The surface that this nanobody covers on its target, elongation factor P from Chloroherpeton thalassium, consists mostly of strands, with a few loop residues. It mixes hydrophobic side chains with acidic and basic ones.

Target sequence: MATTSDLAKGVILRFNGNLHILEEISHHTPGNKRGFYQAKMRNLRNGRIVENKFRSGEAVEIVSTERRKHQYLYQDGLDYVMMDGDTYEQLHISNELIGEQAKFLKESMEVDLVFTTDGEIIQAEVPVFVELEVTETDPTTKDDRANSGTKPATMETGAIIQVPMFVQNGDFIRIDTRTGEYIERAKK

Starting nanobody: QVQLVESGGGLAKPGGSLRLSCVATGTDSLIDLMGWYRQAPGKDRELVAEILLFNRTNYADSVKGRFTISRDDAKNAVYLQMSDLKSEDTAVYYCNIMITDYVGGKEKPSYYWGQGTRVTVSS

Structure prediction before any mutation:
């Protein structure tokens, strides 16, 4: 049974029915009073910060996690179909779980899923770097060599990102999916 | 005010090892992303390795299998264990972290950089 002595930054716990990650934790022992732990936690479903005082020695529900490799197969309505790399079982993952980075997913890409020990999926990990083909962007002119500006480009997945003026249709580009920023032109 | 202090750089021979450390001060918050970039003279800064929440890691192809990144959230520290060092690993190595604030329910990332620690690999 886990107690407050097991709490540390980065620990995942179930609090009031919801999974939270511990953002900050401090132990206080005022005078001749029973001690407590002041916790700042982030709700993993909605991102809200929750604060709570835990009495020293109080039981807490710490949740273990496991990462399993998956391959993105195809989209089925609002769901993304993923295949477990070891068992080949297919799962439907909601767009809400993947979030804004879903626009960078291309079929066959590796996506890791983070599970709790009771089988709840808490995170889908889109590759941090992806290489995608530009399908549409404004033509490059010779004046663009001296221009440090950017222009929008549509990727093969439909994502629109800002690219340097020298980028052309058909180029493969490397993208940081965390920021949506252009990194470099890539080899096909 | 967040500050990053790198250490562990220095001289190594080819095939040798070094361990870089970076400690973030001025914050008590969980750090979402920690990582190492490097810049050799005359070259652009490039990602070497990074570690995110749930121990998700990403490595540059040039260092896969040779370098290992790890984190210690209690100390706000990130480490890079460099093994089988090569002359092309010579560079200034920079610690980088990202902290996500939630303002009005929206994510607001803040990025911080260290001053750098020099690694030289030569026979």
């Amino acid at each position: 049974m886990a107690t407050t002595s097991d709490l540390a930054k980065g620990v995942i716990l179930r609090f009031n029915g919801n999974l939270h990650i511990l953002e900050e934790i401090s132990h206080h022992t005022p005078g001749n009073k029973r001690g407590f732990y002041q916790a700042k936690m982030r709700n993993l479903r909605n991102g809200r910060i929750v604060e709570n005082k835990f009495r020293s020695g109080e039981a807490v529900e710490i949740v273990s996690t496991e990462r399993r490799k998956h391959q993105y197969l195809y989209q089925d309505g609002l769901d993304y179909v993923m295949m477990d790399g070891d068992t080949y079982e297919q799962l439907h993952i909601s767009n809400e779980l993947i979030g804004e980075q879903a626009k960078f997913l291309k079929e066959s890409m590796e996506v890791d899923l983070v599970f709790t020990t009771d089988g709840e999926i808490i995170q889908a990990e889109v590759p941090v770097f992806v290489e995608l083909e530009v399908t549409e962007t404004d033509p490059t002119t010779k004046d663009d060599r001296a221009n440090s500006g950017t222009k929008p480009a549509t990727m093969e997945t439909g994502a629109i990102i800002q690219v340097p003026m020298f980028v052309q249709n058909g180029d493969f580009i490397r993208i940081d999916t965390r920021t949506g920023e252009y990194i470099e032109r890539a080899k096909k | 005010q967040v500050q990053l202090v790198e250490s562990g750089g220095g001289l190594a021979k080819p095939g040798g090892s070094l361990r870089l450390s970076c400690v973030a001060t001025g914050t008590d918050s969980l750090i979402d992303l920690m990582g190492w970039y490097r810049q050799a003279p005359g070259k652009d800064r490039e990602l070497v390795a990074e570690i995110l929440l749930f121990n998700r890691t990403n490595y540059a192809d040039s260092v896969k299998g040779r370098f290992t990144i790890s984190r210690d959230d209690a100390k706000n520290a990130v480490y890079l264990q460099m093994s089988d060092l090569k002359s092309e690993d010579t560079a200034v190595y920079y610690c980088n972290i990202m902290i996500t604030d939630y303002v009005g329910g929206k994510e607001k990332p803040s990025y911080y950089w260290g001053q750098g620690t020099r690694v030289t690999v030569s026979s």

Numbering runs sequentially along each chain rather than by an antibody scheme. Every structure and binding effect here is inferred by computation, not observed. Each mutant is made from, and compared with, the best design so far, called the incumbent.

Problem: Is L52Y, in CDR2, expected to increase the binder's affinity for the target?

Solution: No; a large decrease is expected. The binder's L52 has no steady target contact, yet with tyrosine the complex cannot be modelled reliably. Lost contacts cannot explain this; perhaps the rigid ring does not fit. The starting design remains the incumbent.

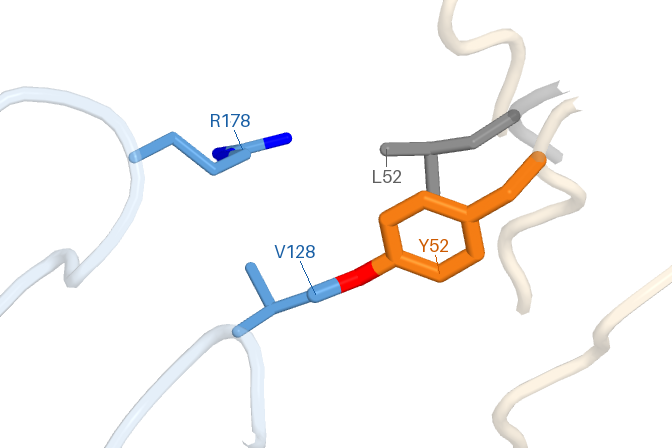
L52Y near target V128 and R178, with the old side chain gray, the new one orange and target residues blue. Dashes in these pictures mark polar contacts in a single prediction; the discussion ignores those that don't recur across predictions.

Problem: Going by predicted binding, is S29A, in CDR1, something I'd regret ordering?

Solution: Probably; predicted binding gets far worse. The binder's S29 hydrogen-bonds to target E24. Alanine lacks the hydroxyl, and the mutant has no dependable placement. Losing that bond plausibly contributes, though it may not account for so large a drop.

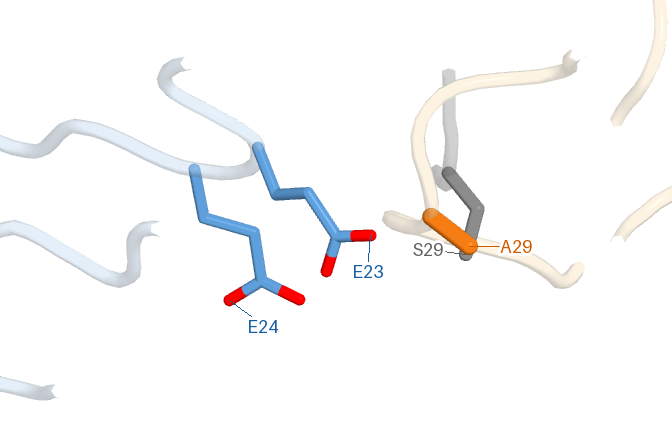
S29A with target E23 and E24.

Problem: Would the CDR1 mutant D28Y/L30F be predicted to bind better or worse than the incumbent?

Solution: Far worse. The binder's D28 rests against target E24 and hydrogen-bonds through its backbone to target K9. Its L30 nestles among target K9, G10, I21 and E23, sharing a backbone-to-backbone hydrogen bond with E23. With both replacements, the binding mode becomes uncertain. Aromatic rings may crowd this stretch, but neither can be blamed individually.

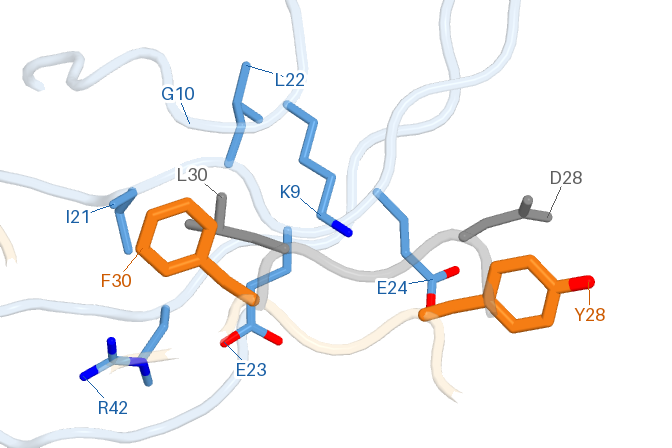
D28Y and L30F with target K9, G10, I21, E23 and E24.

Problem: Are D28N in CDR1 and T100K in CDR3 together expected to increase affinity?

Solution: Yes, an increase is expected. The binder's N28 still lies against target E24, although the backbone bond to target K9 is absent in this model. Binder position 100 has no steady contact before or after. Removing a negative charge beside a glutamate may ease repulsion, but the two effects cannot be separated. This mutant becomes the incumbent.

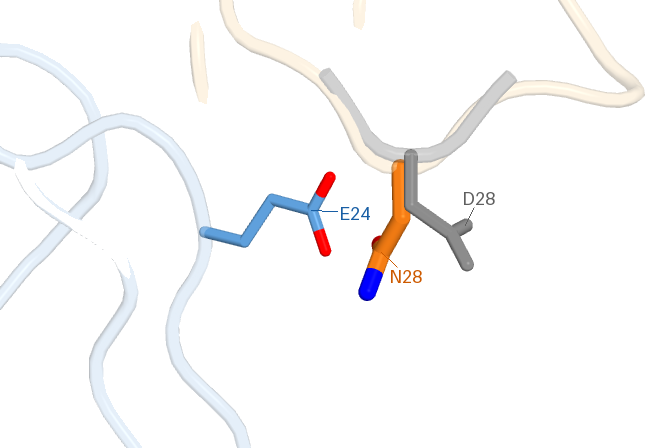
D28N with target E24.

Problem: Judging by predicted binding, would I regret ordering L53R/F54R, in CDR2?

Solution: Probably; binding is modelled as far worse. The binder's L53 grazes target I21, R42 and R67. Its F54 sits against target I12, I21, V114, I122 and Q123, with a backbone hydrogen bond to R67. The mutant cannot be placed with confidence. Two positive charges probably suit neither the hydrophobic patch nor the neighbouring target arginines.

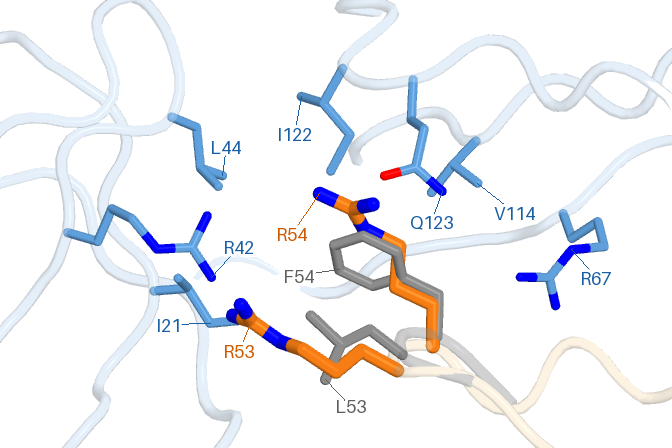
L53R and F54R laid onto the earlier design's pose, with target I21, R42, R67, V114, I122 and Q123.

Problem: Would L30P in CDR1 with L53T in CDR2 bind better or worse than the incumbent, as modelled?

Solution: Far worse, with no trustworthy arrangement of the complex. Proline lacks a backbone NH and constrains the loop, which could disrupt the binder's pairing with target E23. Threonine offers less hydrophobic surface where the binder's L53 brushes target I21. Either replacement could be responsible.

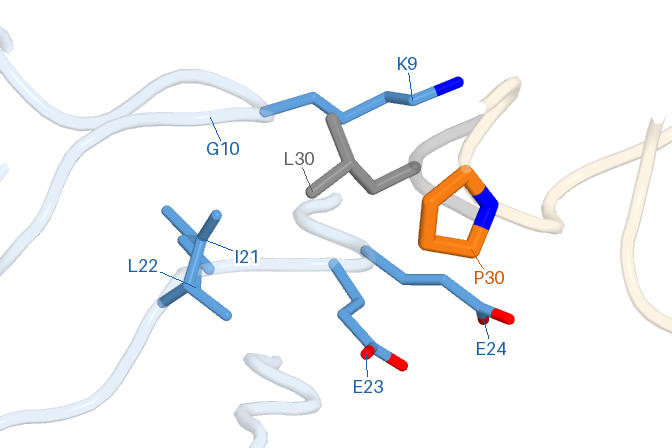
L30P with target K9, G10, I21 and E23.

Problem: Is N55I, in CDR2, expected to raise affinity?

Solution: No; a large fall is expected. The binder's N55 only skims target R67, yet the mutant's position on the target is unresolved. So slight a contact explains little. Asparagine tolerates turn conformations that isoleucine disfavors, so the loop's shape may suffer.

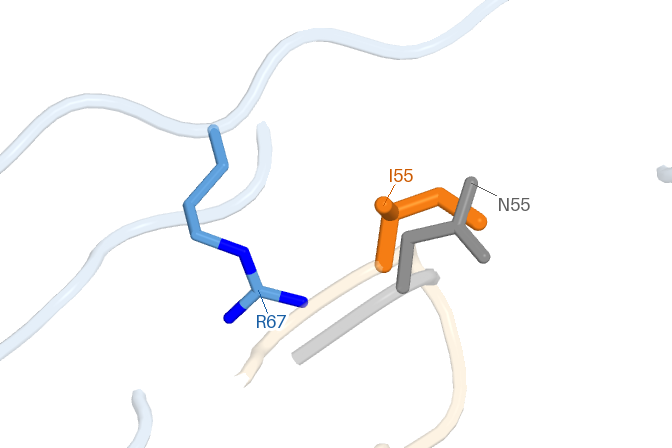
N55I with target R67.

Problem: Is L30I in CDR1 with L53N in CDR2 an order I'd regret, given its predicted binding?

Solution: Probably; predicted binding drops sharply, and no reliable complex emerges. Isoleucine branches closer to the backbone and may fit poorly where the binder's L30 meets target K9, G10, I21 and E23. Asparagine at binder position 53 brings a polar group near target I21. Their shares of the loss are unknown.

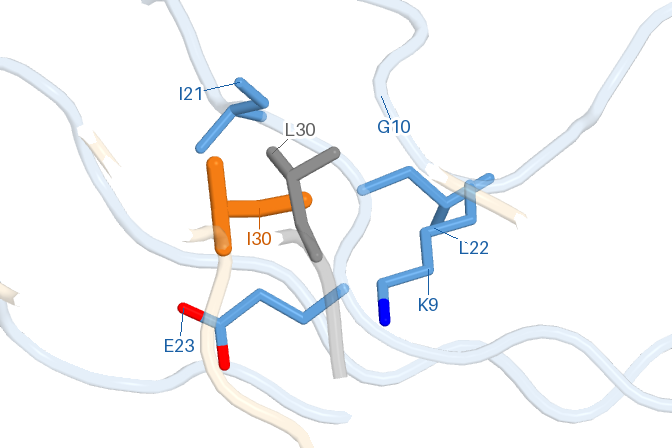
L30I with target K9, G10, I21 and E23.

Problem: Would L52M, in CDR2, be expected to bind better or worse than the incumbent?

Solution: Better. Where leucine has no steady contact, the binder's M52 lightly reaches target V128 and R178. Elsewhere, the binder's Y102 gains contact with target I49. A slender, flexible side chain may fit where tyrosine's ring apparently cannot. L52M joins D28N and T100K in the incumbent.

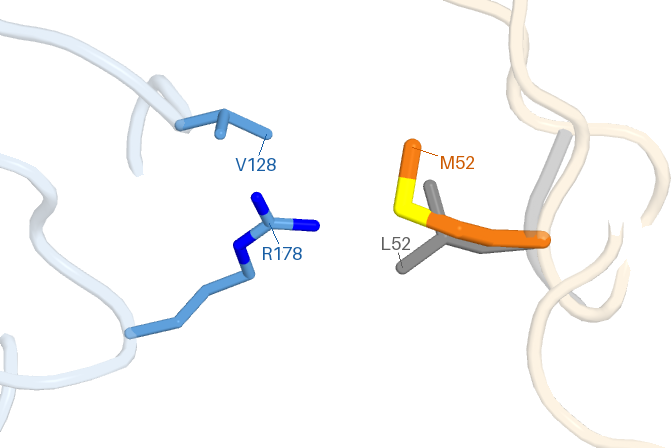
L52M with target V128 and R178.

Problem: Is L53I, in CDR2, expected to increase affinity?

Solution: No; a decrease is expected. In the incumbent, the binder's L53 presses against target I21. Isoleucine loses that contact and merely brushes target R67 and Q123. Since the two side chains are isomers, shape seems to matter here as well as hydrophobicity. L53 stays.

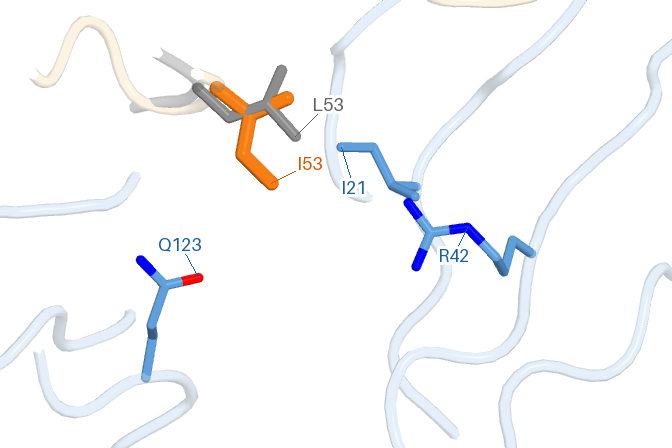
L53I with target I21, R42 and Q123.

Problem: On predicted binding, is F54I, in CDR2, something I'd regret ordering?

Solution: No, it is predicted to improve binding. The binder's F54 contacts target I12, I21, I122 and Q123. Isoleucine keeps only I12 of these, plus the backbone bond to target R67. However, binder D32 gains a salt bridge to target R42, and binder L47 and N58 gain contacts with target F129 and V128, respectively. A smaller, still hydrophobic side chain may let the whole binder settle better. F54I enters the incumbent.

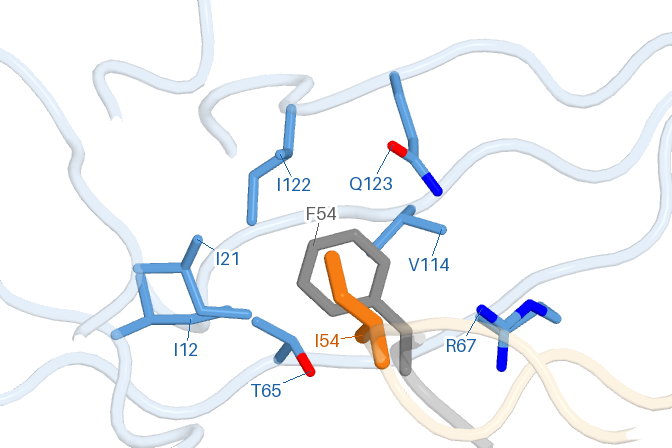
F54I with target I12, I21, R67, I122 and Q123.

Problem: Would the CDR1 mutant S29N/L33D be predicted to bind better or worse than the incumbent?

Solution: Far worse. The binder's S29 touches and hydrogen-bonds to target E24, while its L33 grazes target R178. In principle, asparagine could keep the bond and aspartate could attract the arginine, but the mutant has no convincing binding mode. Altered geometry or a partly buried charge might be responsible; neither replacement is isolated.

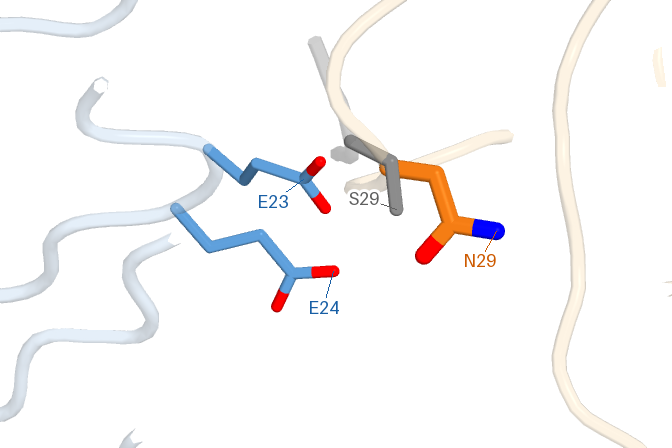
S29N laid onto the earlier design's pose, with target E23 and E24.

Problem: Are S29F in CDR1 and S110N in CDR3 together expected to increase affinity?

Solution: No; a decrease is expected. The binder's F29 still leans on target E24 but cannot make serine's hydrogen bond. Binder position 110 has no steady contact with either side chain. The lost bond is the likelier cause, with the ring's contact perhaps softening the loss relative to alanine, though this pair alone cannot establish that.

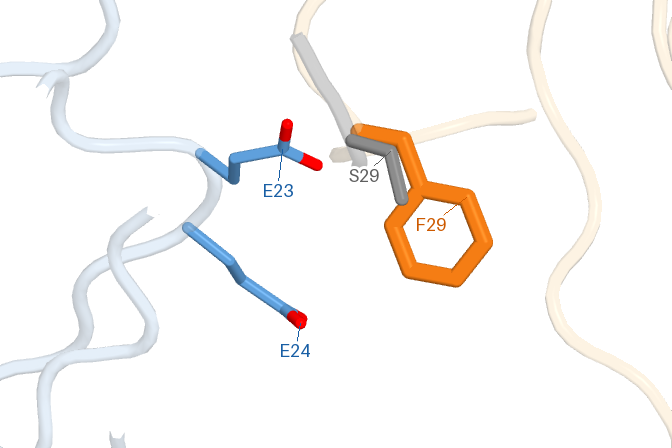
S29F with target E23 and E24.

Problem: Would predicted binding make me regret ordering S110N alone?

Solution: Not really; predicted binding is about unchanged. Neither serine nor asparagine at this CDR3 position engages the target steadily. This points to S29F as the source of the previous loss. The incumbent keeps S110.

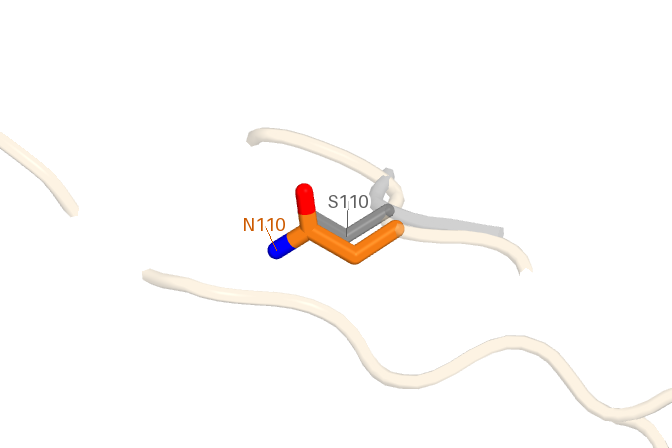
S110N, with no target residue close enough to draw.

Problem: Would Y102Q, in CDR3, be expected to bind better or worse than the incumbent?

Solution: Neither; about the same. The binder's Y102 lies against target I49, and glutamine does too, so this contact apparently needs no aromatic ring. The incumbent keeps Y102.

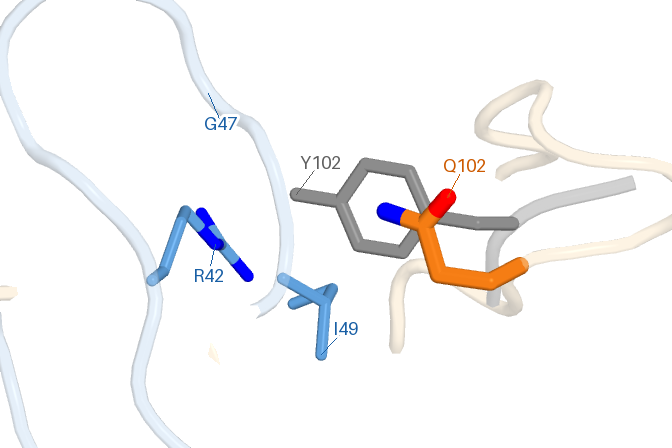
Y102Q with target R42, G47 and I49.

Problem: Is D101E, in CDR3, expected to increase affinity?

Solution: No; essentially no change is expected. The replacement lengthens the binder's side chain while preserving its charge, and neither version makes a steady target contact. It is not carried forward.

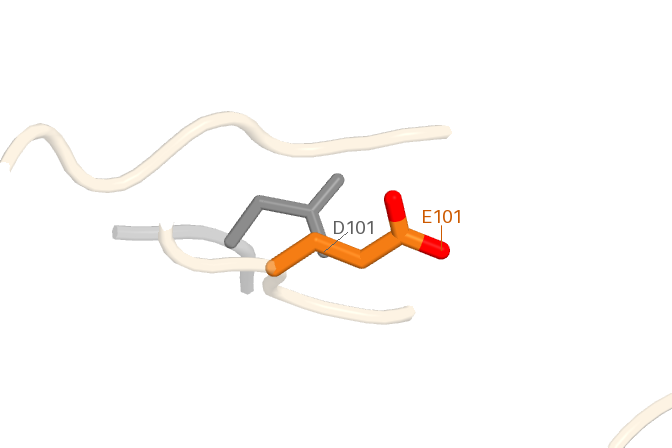
D101E, with no target residue near enough to draw.

The best design overall carries D28N, L52M, F54I and T100K. It is predicted to bind far better than the starting nanobody, and its interface is modelled with confidence.

Final sequence: QVQLVESGGGLAKPGGSLRLSCVATGTNSLIDLMGWYRQAPGKDRELVAEIMLINRTNYADSVKGRFTISRDDAKNAVYLQMSDLKSEDTAVYYCNIMIKDYVGGKEKPSYYWGQGTRVTVSS

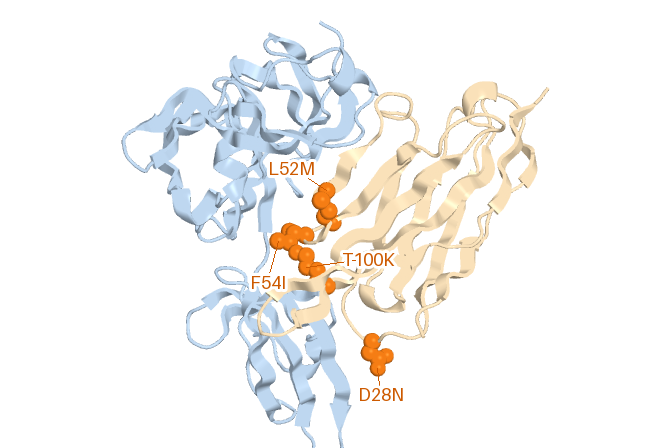
The final complex, with the target pale blue, the binder pale orange and side chains that differ from the start as orange spheres.

Against this target, the predictions favor a binder that holds the region around target K9, E23 and E24 with CDR1. Binder S29 supplies a small hydroxyl for E24, and L30 supplies hydrophobic contact and a backbone bond to E23, although L30 is only ever replaced alongside another residue. In the final model, binder N28 and framework residues D73 and N76 all hydrogen-bond to target K9. N28 and K100 are favored only as a pair, and the binder's K100 sits near the like-charged target R42.

In CDR2, the predictions favor hydrophobic side chains of particular shapes: flexible methionine at 52, leucine at 53 against target I21, and compact isoleucine at 54 against target I12, followed by asparagine at 55. Complementary charges surround these, with binder D32, E50 and R56 pairing with target R42, R178 and E125, respectively, though none is tested by replacement. Binder L47 and N58 add contacts with target F129 and V128.

The predictions disfavor losing the binder's hydroxyl at 29, tyrosine at 52, isoleucine at 53 or 55, and paired arginines at 53 and 54. CDR3 positions 101, 102 and 110 tolerate the single replacements tried, with no predicted gain.